# Fv substitutions against a bacterial ATPase/histidine kinase/DNA gyrase B/HSP90 domain protein

Target sequence: MEQLGERIGLSRVQLYRKTKTLCGYSPNELLRATRLKRAASLLASTEKTIAEITYEVGFSSPSYFTKCYKEFFGENPANFLKRKNENTGL

Starting Fv, with residues labelled VH or VL and numbered sequentially along each chain: VH: QVQLQQPGAELVRPGASVKLSCKASGYSIDNSQMNWFKQRPDQGLEWIGRIVTYDGRLHYNQKFKDKAILTVDRSSSTAYMQLSSLTSEDSAVYYCTRRDGLGGLDNRKLYWGQGTSVTVSS VL: DVVMTQTPLSLPVSLGDQASISCRSSQTDDDDDGDLDIHWYLQKPGQSPKLLIYKVSNRASGVPDRFSGSGSGTDFTLKISRVEAEDLGVYFCSQNYNGDITFGGGTKLEIK

Co-folded model of the target and the binder:
């Protein structure tokens, strides 16, 4: 982002603001959404742990992943897995 | 500039069903939590349930699991709640809310509709 | 089931007074991320509720700094340092516990 802004004459702050105005989201917000959507697919379709999924989709810690996941989906990933496993065990 | 538009009032008969709408204007609801709440006169708020628009996952308050059905139509940016087998206990104001799920740790604004007043009258 | 007990039910004040509203949860919010999902709302007459404080102590956008939230465990407090006429209405606390949202019974802030 910084190097792109310098090449087209925009500061990092100006590039951030322009992206947010055009899309309604910052580049970091869009990346985080992509990572969370991948994580949701992995939680539903695999037996990987929350820690494994955290790092596979590009988050730096399970704690930060869990916060972002709850913000997007309304529940912790552990709670989703509990409900998934209860349904599958029937 | 996100606004949630709900009809102001619905008058329905006991035993009937009603489908309440909540239309977002300004942009798509594709990355949202849509929550519904019930408020009876001079009483507190009750959470009914949530639909996450990205994957359609549902989470109901157990009290309402046989009363309410939540859906979303992404093409019209509209969330719906159908209430069935209406009784006088269902007379209330019903709010929808939208929470943008992309903020991460930064809180995004929570948007409330103006509410629909449902009156169940014999 | 989580129960949120909110006190007092009615809080008469004079303008300029400090007001304090208490909320107690029957369940400690034990999120994996360590955050407590305790929120405060104000509902003015004839309006929908509006978020004031999220996650115990964070003010929502546009909320004046005379509003503050605090607490831990099961006990939480909303304080208004200098009540103004625009602060009148009903205050609700809420908890999101394992995806379930529960509200307190409300506190009506009114002028003496």
């Amino acid at each position: 982002m910084e190097q792109l802004g310098e090449r087209i004459g925009l500061s990092r702050v100006q590039l951030y603001r322009k992206t947010k105005t055009l899309c309604g989201y910052s580049p970091n917000e869009l990346l985080r959404a992509t990572r969370l959507k991948r994580a949701a697919s992995l939680l539903a379709s695999t037996e990987k742990t929350i820690a494994e999924i955290t790092y596979e989709v590009g988050f730096s810690s399970p704690s930060y992943f869990t916060k972002c996941y709850k913000e997007f989906f309304g529940e912790n990933p552990a709670n989703f897995l509990k409900r998934k496993n209860e349904n599958t065990g029937l | 500039q996100v606004q949630l538009q709900q009809p102001g009032a619905e008058l329905v008969r006991p035993g009937a069903s009603v489908k309440l709408s909540c239309k977002a204007s300004g942009y798509s609801i594709d990355n949202s939590q849509m929550n519904w709440f019930k408020q009876r006169p001079d009483q507190g708020l009750e959470w009914i349930g949530r639909i996450v628009t990205y994957d359609g996952r549902l989470h109901y308050n157990q009290k309402f699991k046989d009363k309410a059905i939540l859906t979303v139509d992404r093409s019209s940016s509209t969330a719906y709640m159908q209430l069935s087998s209406l009784t006088s206990e269902d007379s209330a104001v019903y709010y929808c809310t939208r929470r943008d799920g992309l903020g991460g740790l930064d809180n995004r604004k929570l948007y409330w509709g103006q509410g629909t007043s449902v009156t169940v009258s014999s | 089931d989580v129960v949120m007990t909110q006190t007092p039910l009615s809080l008469p004040v004079s303008l300029g007074d400090q007001a304090s509203i208490s909320c107690r949860s029957s369940q400690t919010d034990d999120d994996d991320d360590g955050d407590l999902d305790i929120h405060w709302y104000l509902q003015k007459p004839g309006q929908s509720p509006k978020l004031l404080i999220y996650k115990v102590s964070n003010r929502a956008s546009g909320v004046p700094d005379r509003f503050s939230g605090s607490g831990s465990g099961t006990d939480f407090t909303l304080k208004i340092s200098r009540v103004e006429a625009e602060d009148l209405g009903v205050y609700f606390c809420s908890q999101n516990y394992n995806g379930d949202i529960t509200f307190g019974g409300g506190t009506k802030l009114e002028i003496k």

All structures and binding effects described here were computed, and none was measured.

## VH R57K

The first candidate replaced VH R57, which hydrogen-bonded to target Y69, lay against F73 and F80, and formed a salt bridge with E75, close to the like-charged R83. The variant showed poorer predicted binding than the parent sequence and was dropped. Lysine retained only the F80 contact, suggesting that positive charge could not replace arginine's flat, hydrogen-bonding guanidinium group.

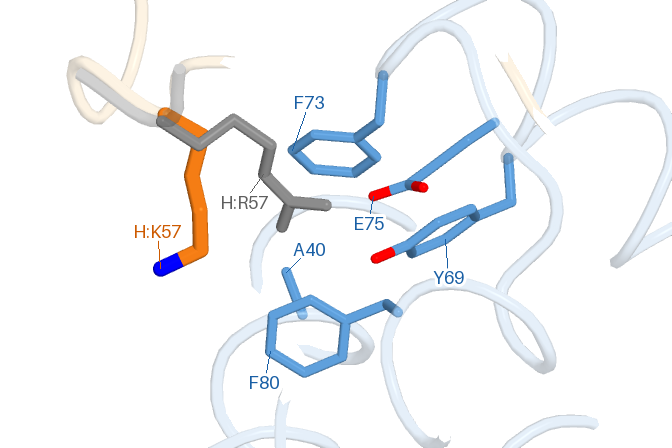
VH R57K, with the old side chain gray, the new one orange, and target residues including Y69, F73, E75 and F80 blue. These views use one predicted model apiece and draw its polar contacts as dashes; only those that persist from model to model count as bonds in the text.

## VH Y54F, R57F and G103R

VH Y54 rested on target K37 and F72, VH R57 engaged the Y69 and E75 patch, and VH G103 grazed E29 and R32. Carrying all three substitutions, the binder was predicted to be impaired. VH R103 paired with E29 but approached the positive K20, while VH F54 kept only K37 and VH F57 only F80. Those losses may have outweighed the new salt bridge.

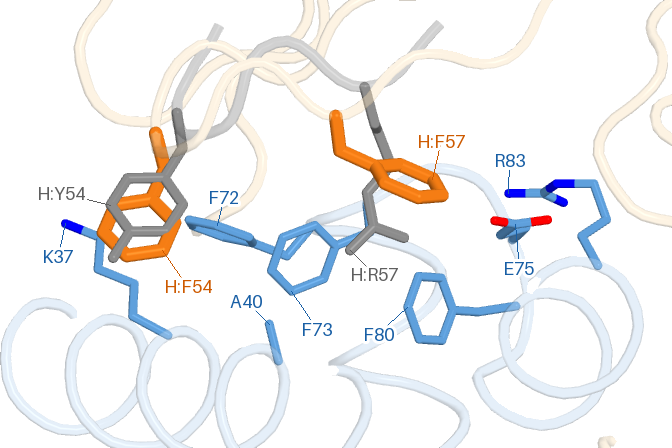
VH R57F and Y54F beside target K37, F72, F73, E75 and F80.

## VH N107R

VH N107 had no lasting contact with the target. As I read the prediction, N107R was a non-event for binding. Arginine found no stable partner either, and the parent sequence stayed.

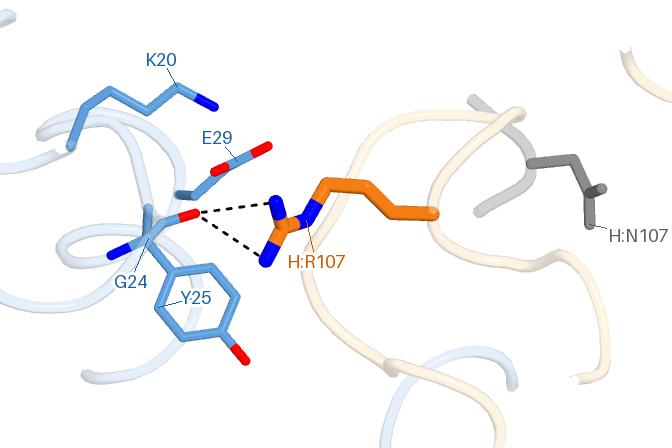
VH N107R near target Y25 and E29, with the old binder overlaid on the new pose.

## VH G101V and VL D32T

VH G101 skimmed target E71 and F72, and VL D32 skimmed T66, N76 and A78. Modelled with the target, this candidate seemed a stronger binder and became the parent sequence. VH V101 took over F72 from VH N31 and Y54, while VL T32 made no persistent contact. VH Q33, VH R99 and VL N96 gained hydrogen bonds along target K70 to F72. Valine's hydrophobic fit against the ring plausibly helped, though neither substitution was tested alone.

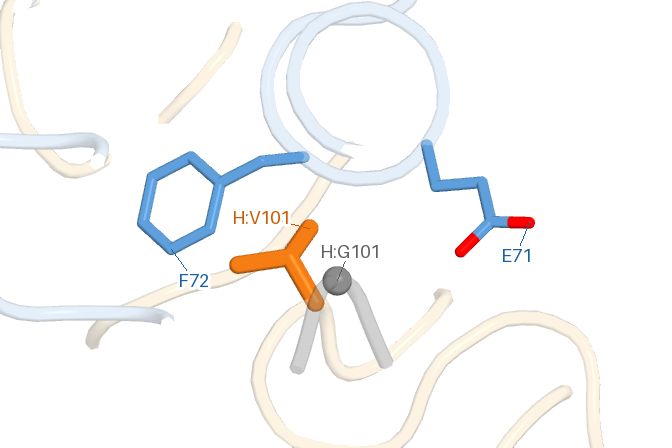
VH G101V beside target E71 and F72.

## VH R57K, D100T and G104W

VH R57 held target Y69, F73, E75 and F80, VH D100 hydrogen-bonded to Y25, and VH G104 brushed R32 and E71. Relative to the parent sequence, this was a far weaker predicted binder. It could not be placed reliably on the target, so blaming lost polar contacts or tryptophan's bulk would be conjecture.

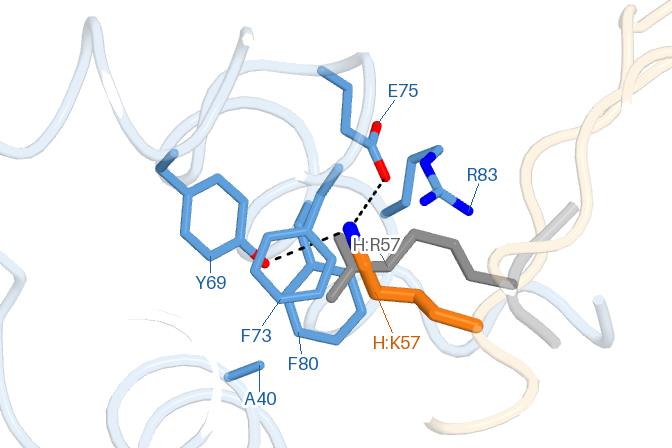
VH R57K with target Y69, F73, E75, F80 and R83.

## VH V101G, VH R108Y and VL N96D

VH V101 touched target F72, VH R108 had no regular partner, and VL N96 hydrogen-bonded to K70 and G74. The variant showed essentially unchanged computed binding and was not kept. The pose shifted, with neither VH Y108 nor VL D96 engaged. VH N31 and Y54 returned to F72, perhaps compensating for the missing valine.

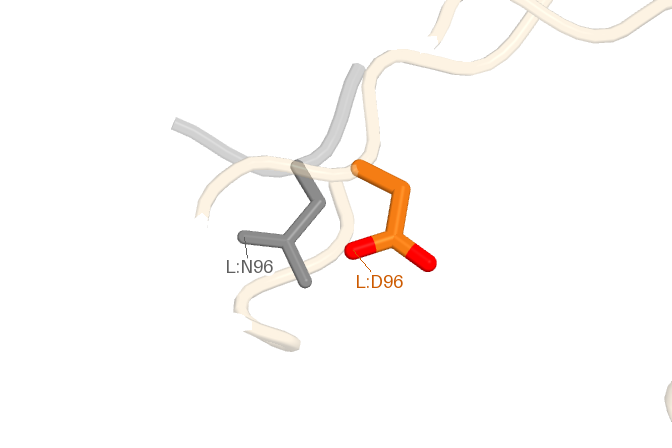
VL N96D, with the old binder overlaid on the new pose and no target residue near enough to draw.

## VH Y54R, VH R57S and VL G99R

VH Y54 leaned on target K37, VH R57 held its patch around Y69, and VL G99 lightly touched K70, G74 and E75. With these substitutions, predicted binding was severely impaired. No trustworthy pose emerged. Stripping the VH R57 contacts and placing arginines near target lysines were both possible causes.

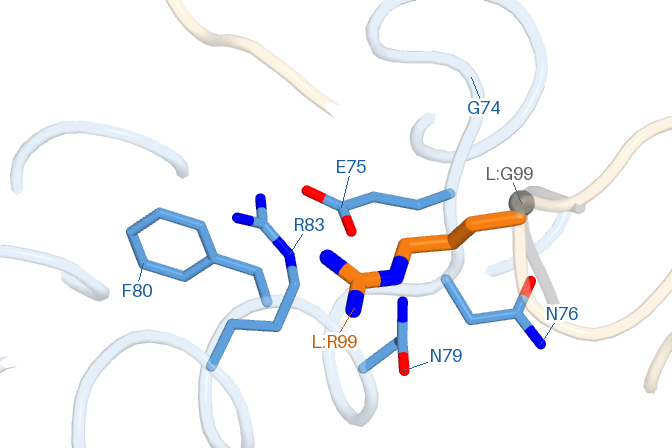
VL G99R near target G74, E75 and N79, with the variant overlaid on the parent pose.

## VH D55Y

VH D55 only just reached target F73. I read the computed effect of D55Y as neutral, and it was not carried forward. Tyrosine settled against K37 and F73, but the VH R57 salt bridge to E75 and a VH Q33 hydrogen bond disappeared, possibly cancelling the benefit.

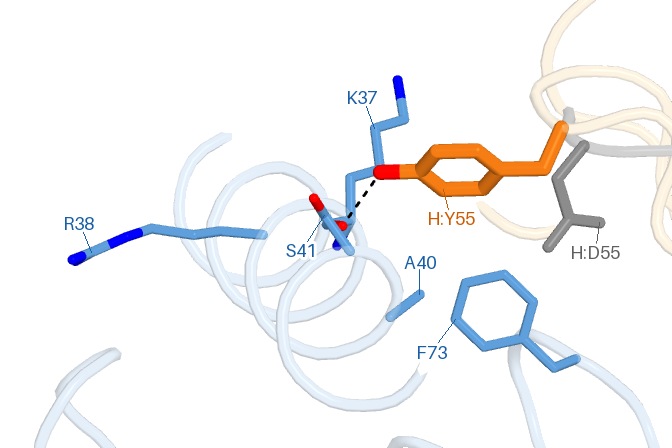
VH D55Y beside target K37, A40 and F73.

## VH Y54W, L102V and K109M

VH Y54 contacted target K37, VH L102 lay against Y25, and VH K109 grazed that same tyrosine. In the modelled complex, the candidate appeared to be a weaker binder. VH W54 spanned K37, F72 and F73, VH V102 reached Y25, E29 and A33, and VH M109 was unengaged. VH R57 lost its E75 salt bridge, but that had been tolerated with VH D55Y, so the contacts gave no clear explanation.

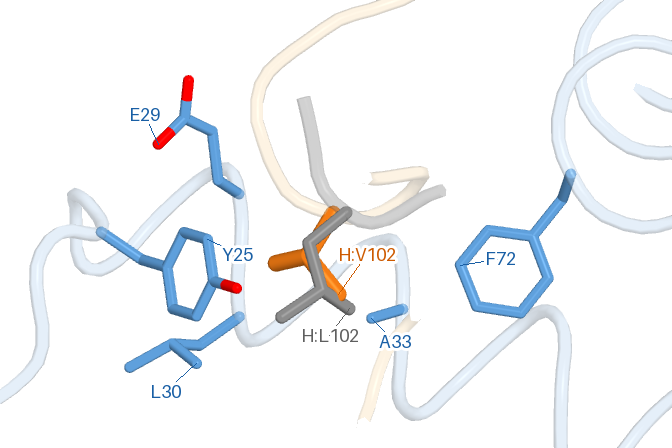
VH L102V among target Y25, E29, A33 and F72.

## VH D55S

This candidate put serine at VH D55, on the fringe of target F73. It was predicted to be a far weaker binder than the parent sequence. Serine made no sustained contact, and VH L105 gained one with Y64. The contacts did not explain the drop, and neither did charge alone, since uncharged tyrosine had been tolerated.

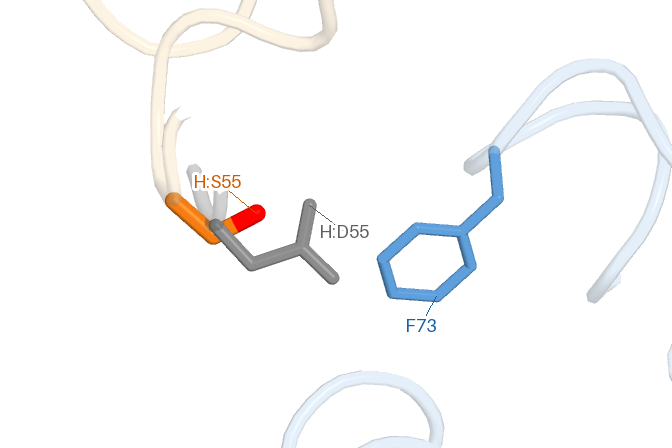
VH D55S beside target F73.

## VH V101T, VL D33Q and VL N96D

VH V101 met target F72, VL D33 lacked a stable partner, and VL N96 bonded to K70 and G74. The variant showed about the same predicted binding and was set aside. Threonine, shaped like valine, kept F72, and VL Q33 stayed free. VL D96 gained a salt bridge to K70 while VL D35 lost one to K67, perhaps an even trade.

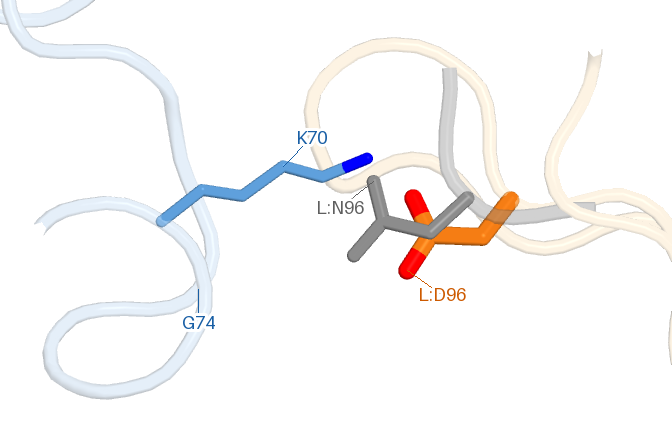
VL N96D beside target K70 and G74.

## VH N107R, VL D35T and VL N96D

VH N107 was unengaged, VL D35 paired with target K67, and VL N96 bonded to K70 and G74. Carrying these substitutions, the binder improved in predicted binding and became the parent sequence. VH R107 formed a salt bridge with E71 and VL D96 with K70, while VL T35 hydrogen-bonded to K67. Complementing those adjacent charges probably helped in combination, as VH N107R alone and the earlier candidates containing VL N96D had been neutral.

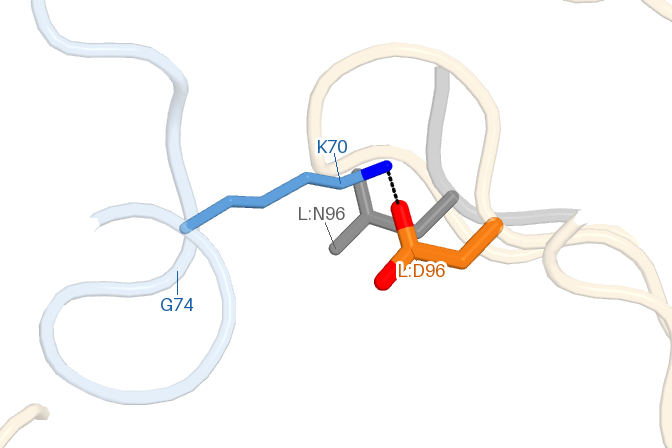
VL N96D with target K70 and G74.

## VL G99T

VL G99 made only glancing contact with target K70 and G74. Modelled in complex, the variant seemed a stronger binder, and it became the parent sequence. Threonine nestled against E75, which gained a hydrogen bond from VH H59. The closer fit apparently outweighed VL D96 losing K70 and sitting near the like-charged E71.

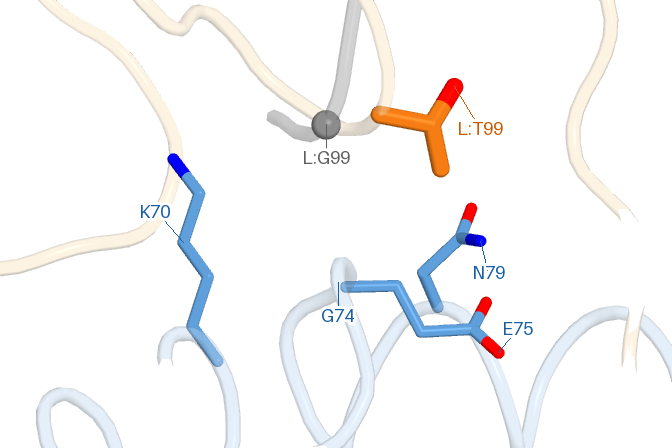
VL G99T among target K70, G74, E75 and N79.

## VH G104S, VL D96N and VL Y97F

VH G104 brushed target R32 and E71, VL D96 sat near E71, and VL Y97 had no consistent contact. The candidate was computed to be about as effective as the parent sequence, which was retained. The VH S104 backbone bonded to E29, and VL N96 and F97 skimmed K70. Any benefit may have been offset by lost contacts from VH L102 to R32 and VL K55 to E71.

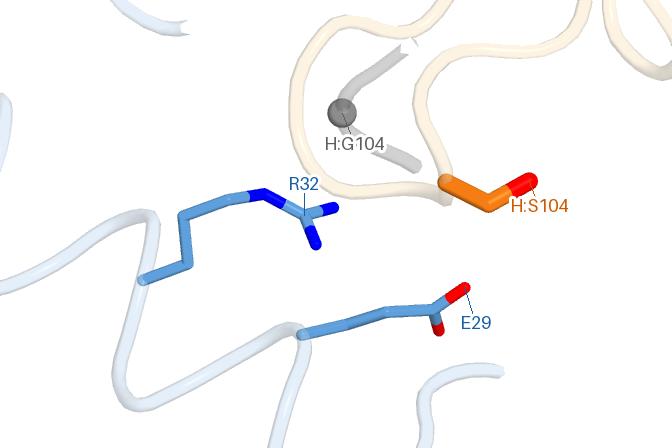
VH G104S beside target E29 and R32.

## VH N31R, VH L102A and VL D37Y

VH N31 hydrogen-bonded to target K37, VH L102 engaged Y25 and R32, and VL D37 lay near the negative E71. The variant showed poorer predicted binding. VL Y37 met K70 and both new VH residues touched Y25, but VH R31 faced the positive K37 and VH A102 lacked the backbone bond to R32. Repulsion and lost hydrogen bonds were the likely costs.

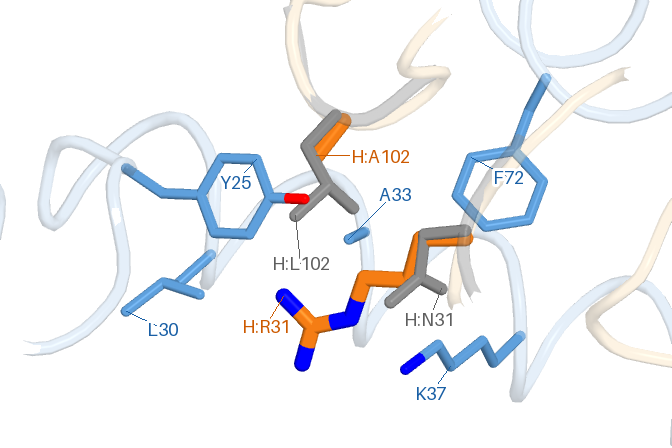
VH L102A and N31R near target Y25, A33, K37 and F72.

## VH R107D and VL T99G

VH R107 paired with target E71, and VL T99 rested on E75. With both replaced, the binder was impaired in modelled binding, and the parent sequence stood. VH D107 found no partner, VL G99 left E75, and VH L105, VH K109 and VL K55 each lost a contact. Reversing the charge and undoing the helpful threonine may both have contributed.

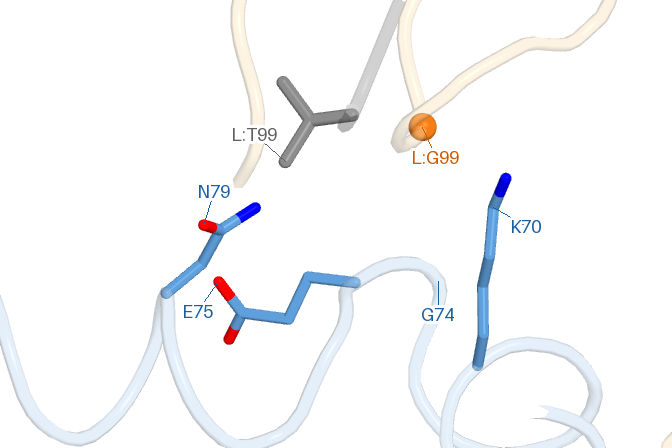
VL T99G among target K70, G74, E75 and N79.

## VH G101V and N107R with VL D32T, D35T, N96D and G99T

The best design carried these six substitutions. It had a confidently modelled interface and far better predicted binding than the starting Fv.

Final sequence: VH: QVQLQQPGAELVRPGASVKLSCKASGYSIDNSQMNWFKQRPDQGLEWIGRIVTYDGRLHYNQKFKDKAILTVDRSSSTAYMQLSSLTSEDSAVYYCTRRDVLGGLDRRKLYWGQGTSVTVSS VL: DVVMTQTPLSLPVSLGDQASISCRSSQTDDDTDGTLDIHWYLQKPGQSPKLLIYKVSNRASGVPDRFSGSGSGTDFTLKISRVEAEDLGVYFCSQDYNTDITFGGGTKLEIK

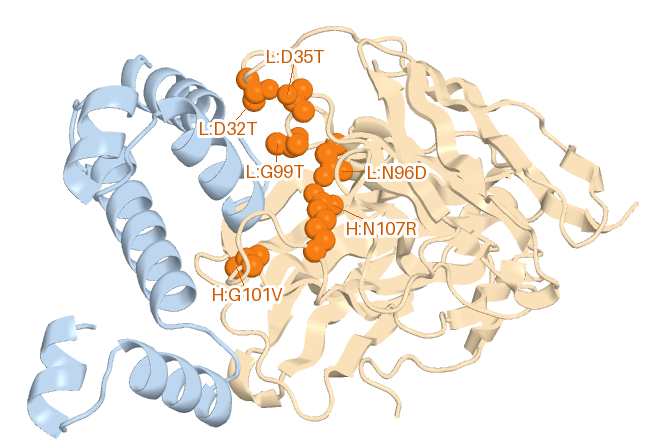
The final complex, with the target pale blue, the binder pale orange and the substituted side chains as orange spheres.

The predictions favored a binder that covered the target's aromatic residues and supplied polar partners around them. Hydrophobic VH V52, Y54 and V101 covered target F72 and F73, while VH D100 and L102 held Y25. Arginine at VH 57 linked Y69, F73 and E75, and a neutral amide at VH 31 suited K37. Basic VH R99, VH R107 and VL K55 surrounded target E71, and acidic VL D33 met K67. Threonine at VL 99, against E75, was the only gain isolated by a single substitution.

The predictions argued against replacing VH R57, even with lysine, and against serine at VH 55. Less certainly, because the substitutions came in groups, they disfavored positive charge near target K37, an acid at VH 107, replacing VH Y54 and shrinking VH L102. Extra aromatic contact alone did not improve predicted binding.